Shaping a nanobody against a Hoeflea receiver domain

The target was a response regulator receiver domain protein from Hoeflea. Its site combined a strand, neighbouring helices and loops, with charged residues on one side and a largely nonpolar helical face on the other. The structures were modelled rather than measured, so every effect on binding described here is a prediction.

Target sequence: MHHQTGSILVLEDQPLIALDLEELLSGAGFDNLTLLSSCAEAESWLKSNRPDAAILDINLRDGECTEVAHILAARSIPFIIHSGNLKAEADSVFLRGTWIAKPAQPHALLTALHISLAASEAARSD

Starting nanobody: DVQLQESGGGLVQAGGSLRLSCAASGSLLPYGEMGWWRQAPGKEREFVARIFDQGETFLADSVKGRFTISIDSAENTLALQMNRLKPEDTAVYYCFAFYNGPYWGQGTQVTVSS

Predicted starting complex, target first:
């Protein structure tokens, strides 16, 4: 793996999980990270910002982040769902992302992120 | 544990068509992301197409309008229909699936002669 220049949005409200994700991503060469802990915060941030990819927990303390997923999908921003919930029970918008059940293996999460970024770059259109 | 097996590769003249298939063991297709990547000699593996379990598809710009990705739910297989093939499409094509981790096939050779 080489140094990564992309910006990553991480949406997670459990502090220890957020810290673990930050350490994993930084160690893999992703040093442009935005960590947010609520659906409302993410929706507001997305009004003026665009990440290259996102890692989302579906359910945060302010509810289910369906609108965040809709925004990301509409803007063709790839996202990874990092969830403890059953995939079969999730709102259909979350199924438009790459699904990783909690607890995620570090290799699986990094691979999903790398593949999503490479596929998005190859499929880029103006 | 998922195993992927590609078929349908071969030699074709420029302008021709091929259809690749990928069979997945374990019946995980309805619950995962699947796709195709390719690697030309001397190049890194590159994205071709992917499909999510809701049926939404994404294709690389270099193949849009020529390739179509689909799932045959009756046969539990992933397909890549390749039309108007060009010599630059020559590569080993890999089936890919992601279900809590990555799974790669062994690859099938596609050769497009000019």
């Amino acid at each position: 793996m080489h140094h990564q220049t992309g910006s990553i949005l991480v949406l997670e409200d459990q502090p220890l999980i957020a810290l673990d994700l930050e350490e994993l991503l930084s160690g893999a060469g992703f040093d442009n990270l935005t960590l947010l802990s609520s659906c409302a915060e993410a929706e507001s941030w997305l009004k003026s910002n665009r990440p290259d990819a996102a890692i989302l927990d579906i359910n945060l303390r302010d509810g289910e982040c369906t609108e965040v997923a809709h925004i990301l999908a509409a803007r063709s921003i790839p996202f990874i769902i990092h969830s403890g919930n059953l995939k079969a029970e999730a709102d259909s918008v979350f199924l438009r992302g790459t699904w990783i059940a909690k607890p995620a293996q570090p290799h699986a999460l990094l691979t999903a992120l790398h593949i999503s970024l490479a596929a998005s770059e190859a499929a880029r259109s103006d | 544990d998922v195993q992927l097996q590609e078929s349908g590769g071969g030699l074709v003249q420029a302008g021709g068509s091929l259809r690749l298939s990928c069979a997945a063991s374990g019946s995980l297709l309805p619950y995962g992301e699947m796709g195709w990547w390719r690697q030309a000699p001397g190049k890194e593996r590159e994205f071709v197409a992917r499909i999510f379990d809701q049926g939404e598809t994404f294709l690389a710009d270099s193949v849009k309008g020529r390739f179509t990705i689909s799932i045959d739910s009756a046969e539990n297989t992933l397909a890549l229909q390749m039309n108007r093939l060009k010599p630059e499409d020559t590569a080993v094509y890999y089936c890919f699936a992601f279900y809590n981790g990555p799974y790669w096939g062994q690859g099938t050779q596609v050769t497009v002669s000019s």

Numbering runs sequentially along each chain, without an antibody numbering scheme. At the start, the nanobody's CDR1 and CDR2 loops met the target between Lys87 and Thr98. CDR3 lay against the strand from Thr98 to Ala101 and the adjacent helix, while framework residues covered that helix from Ile115 to Ala123. Each round made swaps in the template, the best binder so far.

Round 1 combined F52S, D53Y, L59W and N100I. Phe52 had rested on target Arg96 and Gly97, Asp53 had formed a salt bridge with Lys87, Leu59 had grazed Ala123, and Asn100 had hydrogen-bonded to the Ala101 backbone. The variant was predicted to bind far worse. No reliable pose emerged, and no single swap could be blamed.

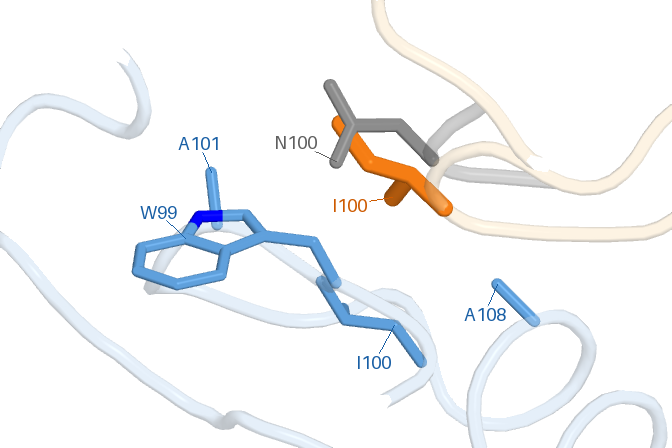
N100I overlaid on the template's pose near target Trp99 to Ala101, with the old side chain gray, the new one orange and target residues blue. Only one of the repeated predictions is pictured each time, with dashes for its possible hydrogen bonds; only those that persist from model to model count as bonds in the text.

Round 2 tried Y31F, G32N, E33L and F52L. The Tyr31 backbone had bonded to target Lys87, which Gly32 skimmed, while Glu33 bonded to Thr98 and Phe52 covered Arg96 and Gly97. Predicted binding was much worse, and the placement was uncertain. Leucine cannot replace glutamate's hydrogen bond, which was one possible cost.

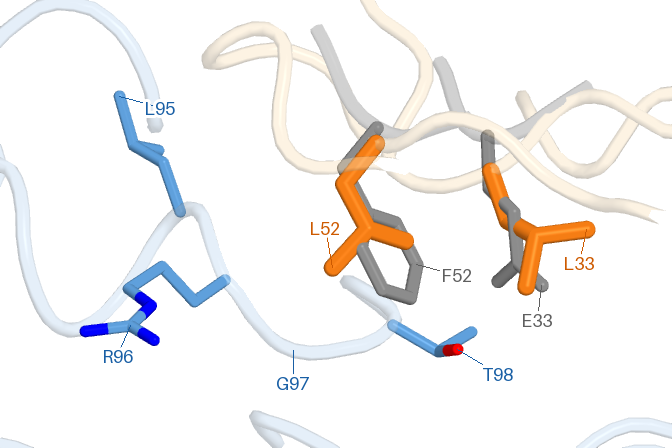
F52L and E33L overlaid on the template's pose beside target Leu95 to Thr98.

Round 3 made F52A alone, trimming the CDR2 ring that lay on target Arg96 and Gly97. This was predicted to bind far worse. The model found no dependable pose, suggesting that a methyl group could not replace the ring's broad packing surface.

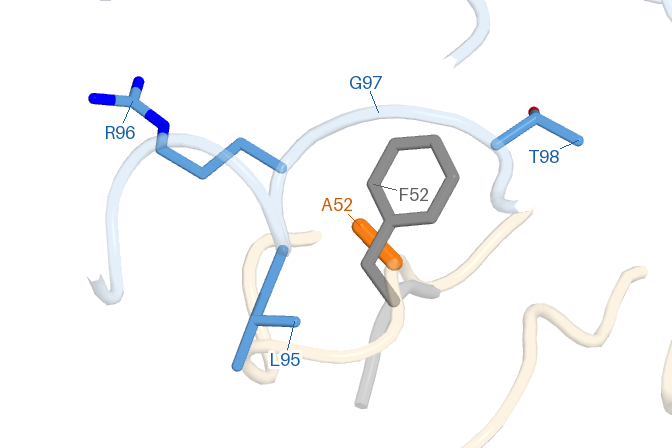
F52A overlaid on the template's pose near target Arg96 and Gly97.

In round 4, Q54W replaced a CDR2 glutamine that touched target Leu95. The prediction was for much worse binding, without a settled pose. The bulky indole may not have fitted where a flexible polar chain had.

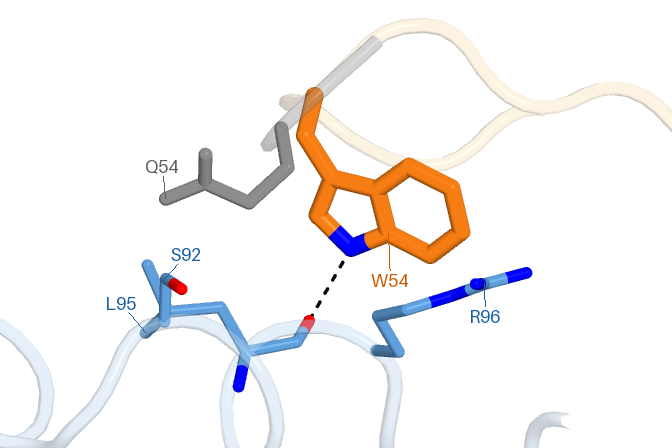
Q54W beside target Ser92, Leu95 and Arg96.

Round 5 brought G32N, D53S, F96Y and G101D. Gly32 had skimmed target Lys87, Asp53 had paired with that lysine, Phe96 had packed against Ile115, and Gly101 had brushed Ala108. The variant was predicted to bind better and became the template. Asn32 bonded to the target's Gly97 backbone, Tyr96 stayed on Ile115, Asp101 still only brushed Ala108, and Ser53 had no lasting contact. The salt bridge was gone, but binder Pro30 and Tyr99 now engaged Lys87. These new contacts may have compensated, although no swap could be credited alone.

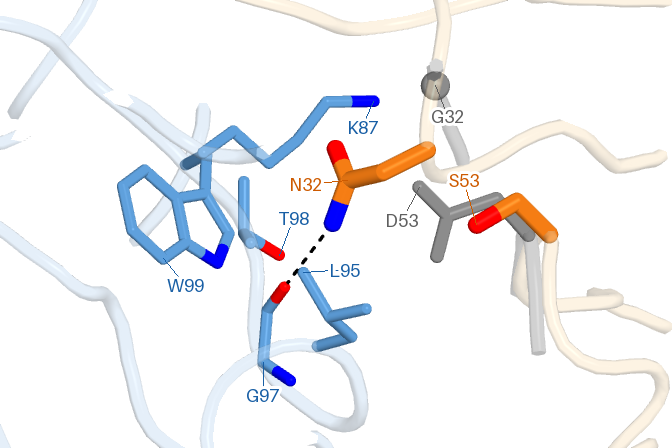
G32N and D53S near target Lys87, Gly97 and Trp99.

Round 6 applied L29F, P30V, Q54L and F98S. Leu29 had no regular partner, the Pro30 backbone bonded to target Lys87, Gln54 now touched Arg96, and Phe98 lay against Thr98, Ile100, Thr111, Ala112 and Ile115. Binding was predicted to be far worse, and no convincing complex formed. Losing the ring that spanned strand and helix was a plausible contributor.

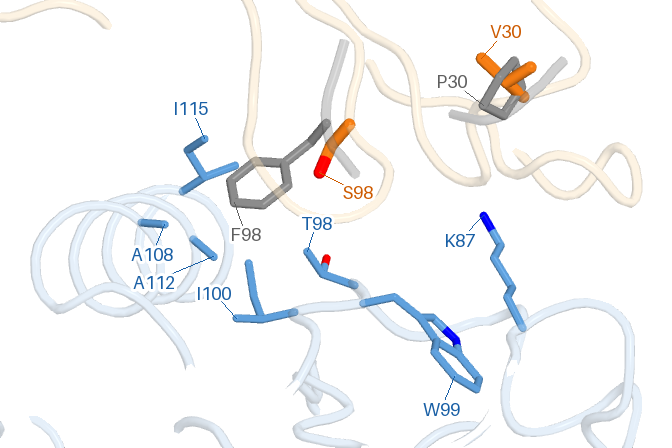
F98S and P30V with target Lys87, Thr98, Ile100 and Ala112.

Round 7 made P102A in CDR3, where proline had pressed on target Thr111. The alanine version was predicted to bind better and was carried forward. It only grazed Thr111, and binder Phe98 lost touch with Thr111 and Ile115, but Asp101 settled onto target Ala108. Removing proline's constraint may have let the loop seat differently.

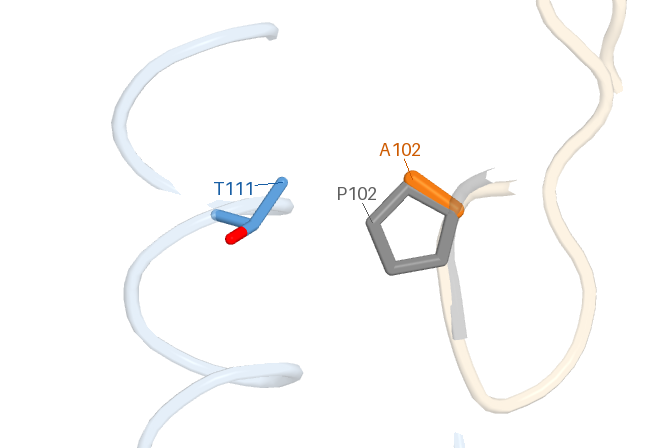
P102A next to target Thr111.

Round 8 joined F52E, E56Y, Y96W and N100L. Phe52 had covered target Arg96 and Gly97, Glu56 had a salt bridge to Arg96, Tyr96 touched Ile115, and Asn100 bonded to the backbones of Trp99 and Ala101. The design was predicted to bind much worse. Its pose was unreliable, perhaps because packing, charge pairing and hydrogen bonding were disturbed together.

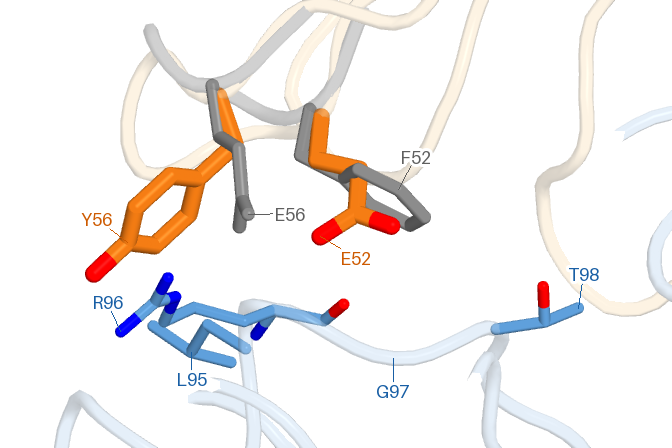
F52E and E56Y overlaid on the template's pose near target Arg96 and Gly97.

Round 9 tested N100W alone, at the CDR3 asparagine bonded to target Trp99 and Ala101. Far worse binding was predicted. Tryptophan packed against target Asn85, Leu86 and Ala101 and made a main-chain bond with Ala101, but the original bonds were lost. Extra surface apparently could not replace a small amide suited to the strand's polar backbone.

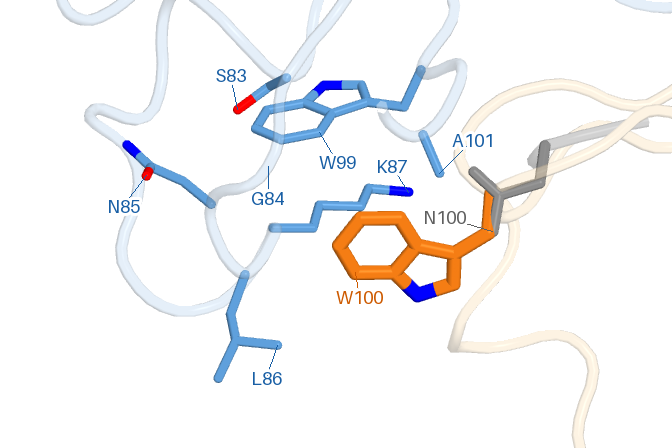
N100W among target Asn85, Leu86, Trp99 and Ala101.

In round 10, F58V changed a CDR2 residue with no persistent target contact. It was predicted to bind better, giving a new template. Valine lightly touched target Ala119 and Ala123, while binder Arg50 gained packing on Ala119 and Asp101 on His107. The benefit was probably indirect, with the smaller side chain letting its neighbours settle.

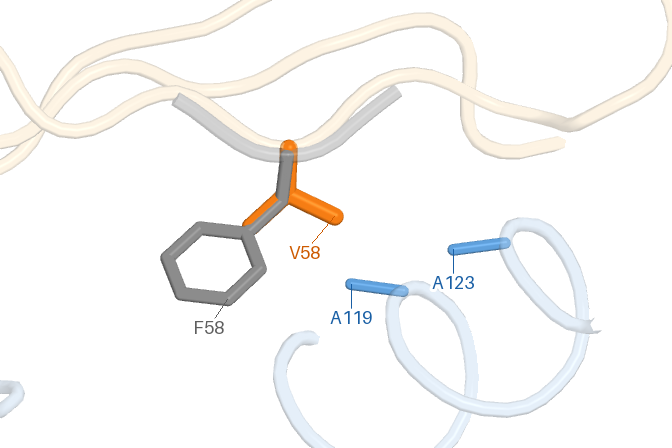
F58V near target Ala119 and Ala123.

Round 11 made F52L, again changing the ring on target Arg96 and Gly97. This variant was predicted to bind worse. Leucine kept Arg96 but lost Gly97. A flat ring can lie close against a glycine backbone, which a branched chain probably matched less well.

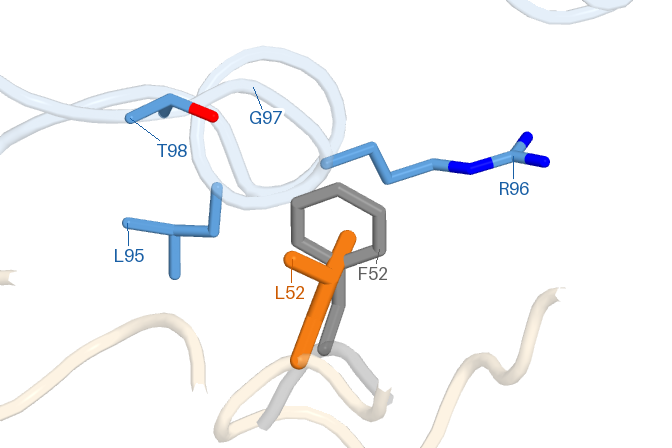
F52L beside target Arg96 and Gly97.

Round 12 introduced D101L. The aspartate had by now been hydrogen-bonding to target His107 and packing against it and Ala108. The prediction was much worse binding, with no trustworthy pose. Leucine is similar in size but cannot accept a hydrogen bond, so polarity probably mattered here.

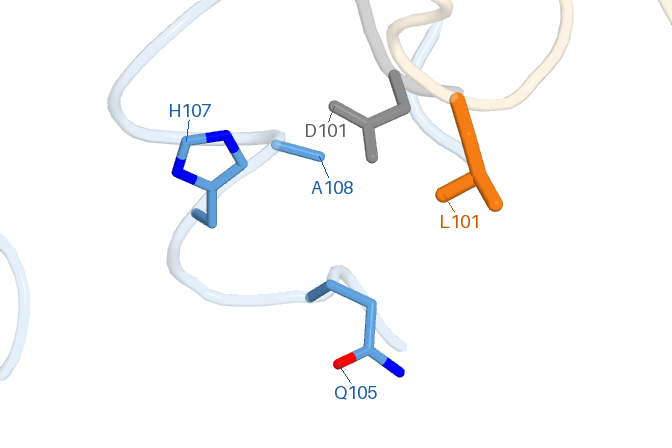
D101L near target Gln105, His107 and Ala108.

Round 13 combined E56W, L59V, N100F and D101Y. Glu56 had paired with target Arg96, Leu59 had grazed Ala123, Asn100 had bonded to Trp99 and Ala101, and Asp101 to His107. Together they were predicted to bind far worse. Val59 still grazed target Ala123, while the three aromatics merely packed against Arg96, Ala101 and Gln105, respectively. Trading polar bonds for bulk was the likely cost.

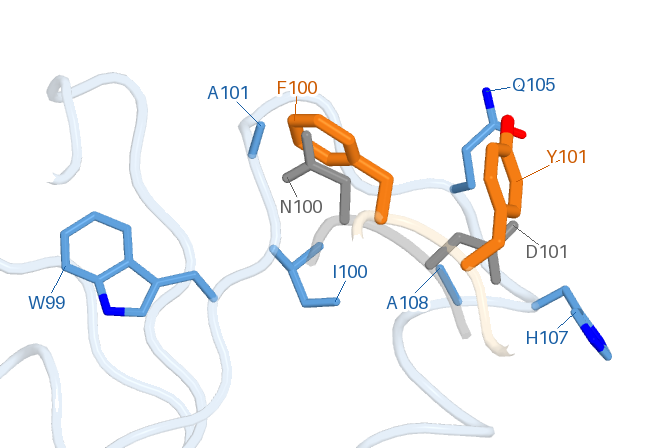
N100F and D101Y near target Trp99, Ala101, Gln105 and His107.

Round 14 repeated N100W on the newer template, where asparagine still bonded to target Trp99 and Ala101. Once more, predicted binding was far worse. Tryptophan only packed on Ala101, and neighbouring Asp101 lost its bond to target His107, suggesting that the disturbance spread along the loop.

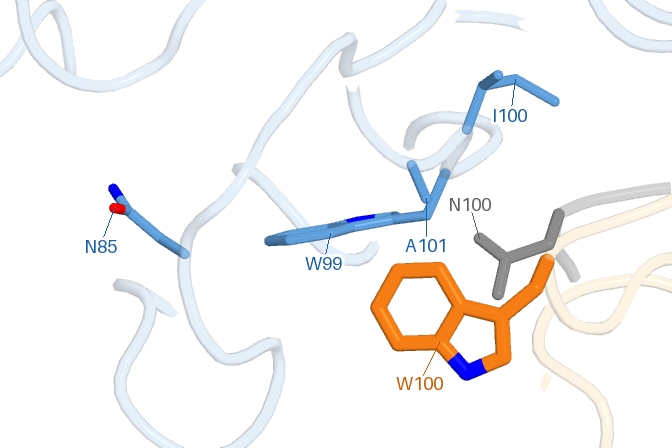
N100W near target Asn85, Trp99 and Ala101.

Round 15 tried F52V at the ring covering target Arg96 and Gly97. It was predicted to bind worse. Like leucine, valine reached only Arg96, supporting the idea that this patch needed a broad, flat partner.

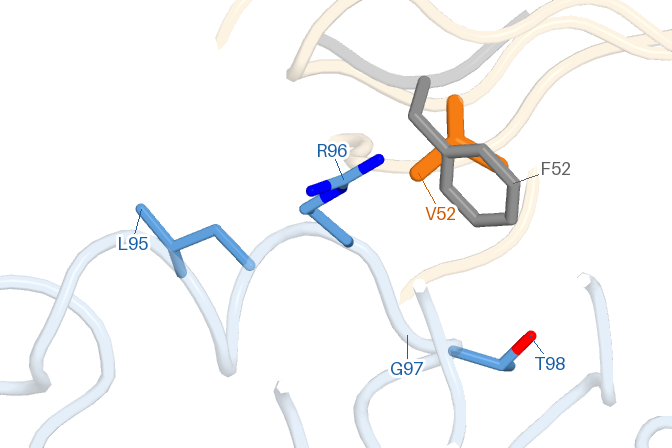
F52V beside target Arg96 and Gly97.

In round 16, A102I enlarged the alanine that just reached target Thr111. Worse binding was predicted. Isoleucine packed on Thr111, but binder Asp101 lost its packing against His107 and Ala108. As with proline, closer contact here seemed to come at the neighbour's expense.

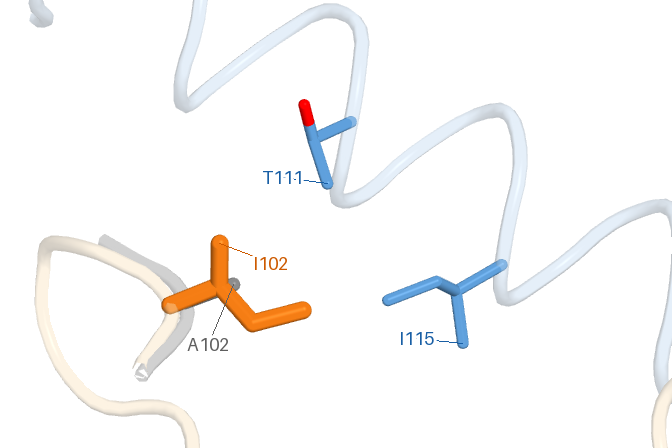
A102I near target Thr111 and Ile115.

Round 17 made F98L, where the ring had rested on target Thr98, Ile100 and Ala112. The result was predicted to bind far worse. Leucine touched Ala112 and Ile115 but left the strand, and the hydrogen bonds of CDR1 rearranged. It was probably too small to bridge strand and helix.

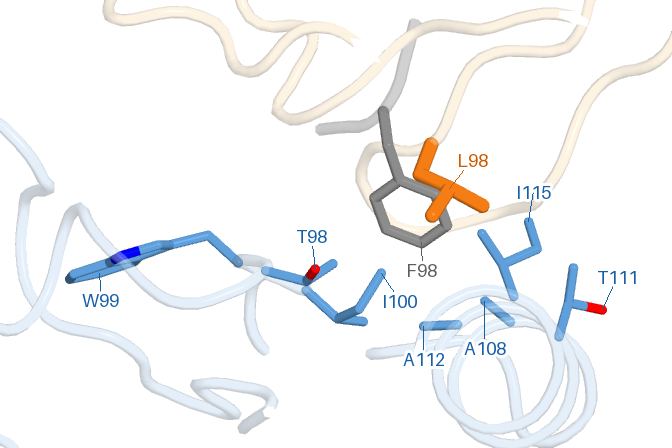
F98L among target Thr98, Ile100, Ala112 and Ile115.

Round 18 tested L59K, at a CDR2 leucine that grazed target Ala123. Predicted binding was about the same, so the template stayed. Lysine also made only glancing contact, as would suit a position at the interface's margin.

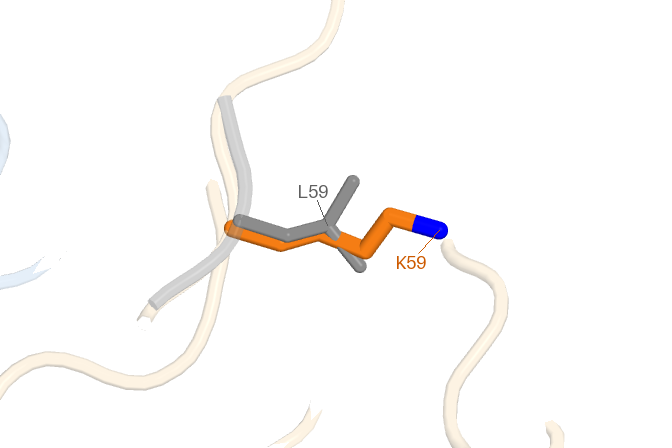
L59K, with no target residue close enough to be drawn.

The best design was the round 10 template, carrying G32N, D53S, F58V, F96Y, G101D and P102A. It was predicted to bind far better than the start, and its interface was modelled with confidence.

Final nanobody: DVQLQESGGGLVQAGGSLRLSCAASGSLLPYNEMGWWRQAPGKEREFVARIFSQGETVLADSVKGRFTISIDSAENTLALQMNRLKPEDTAVYYCYAFYNDAYWGQGTQVTVSS

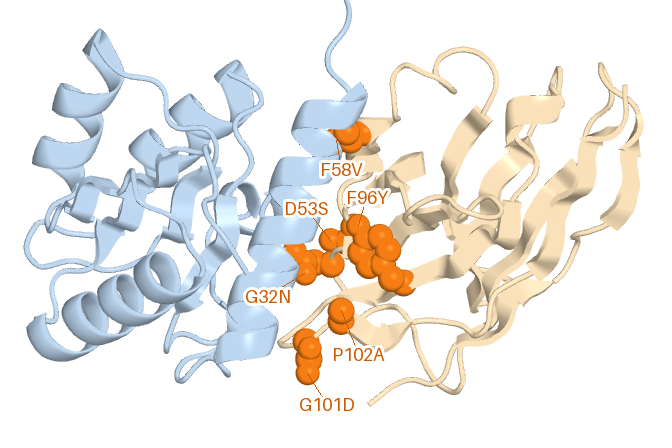
The final complex, with the target pale blue, the binder pale orange and side chains that differ from the start as orange spheres.

For this target, the predictions favored aromatic rings at two binder positions: Phe52 over target Arg96 and Gly97, and Phe98 between strand and helix. They favored compact polar side chains in CDR3, with Asn100 bonding to the strand backbone and Asp101 to target His107. Smaller residues did better at binder positions 58 and 102, while position 59 accepted leucine or lysine.

Other features supported the final model but were never tested singly. Binder Asn32 and Glu33 bonded to target Gly97 and Thr98, Glu56 paired with Arg96, and Trp37, Phe47 and Tyr96 covered the helix around target Ile115 to Ala122. The predictions argued against shrinking the two key rings, placing tryptophan at binder position 54, or replacing the CDR3 hydrogen bonds with hydrophobic bulk.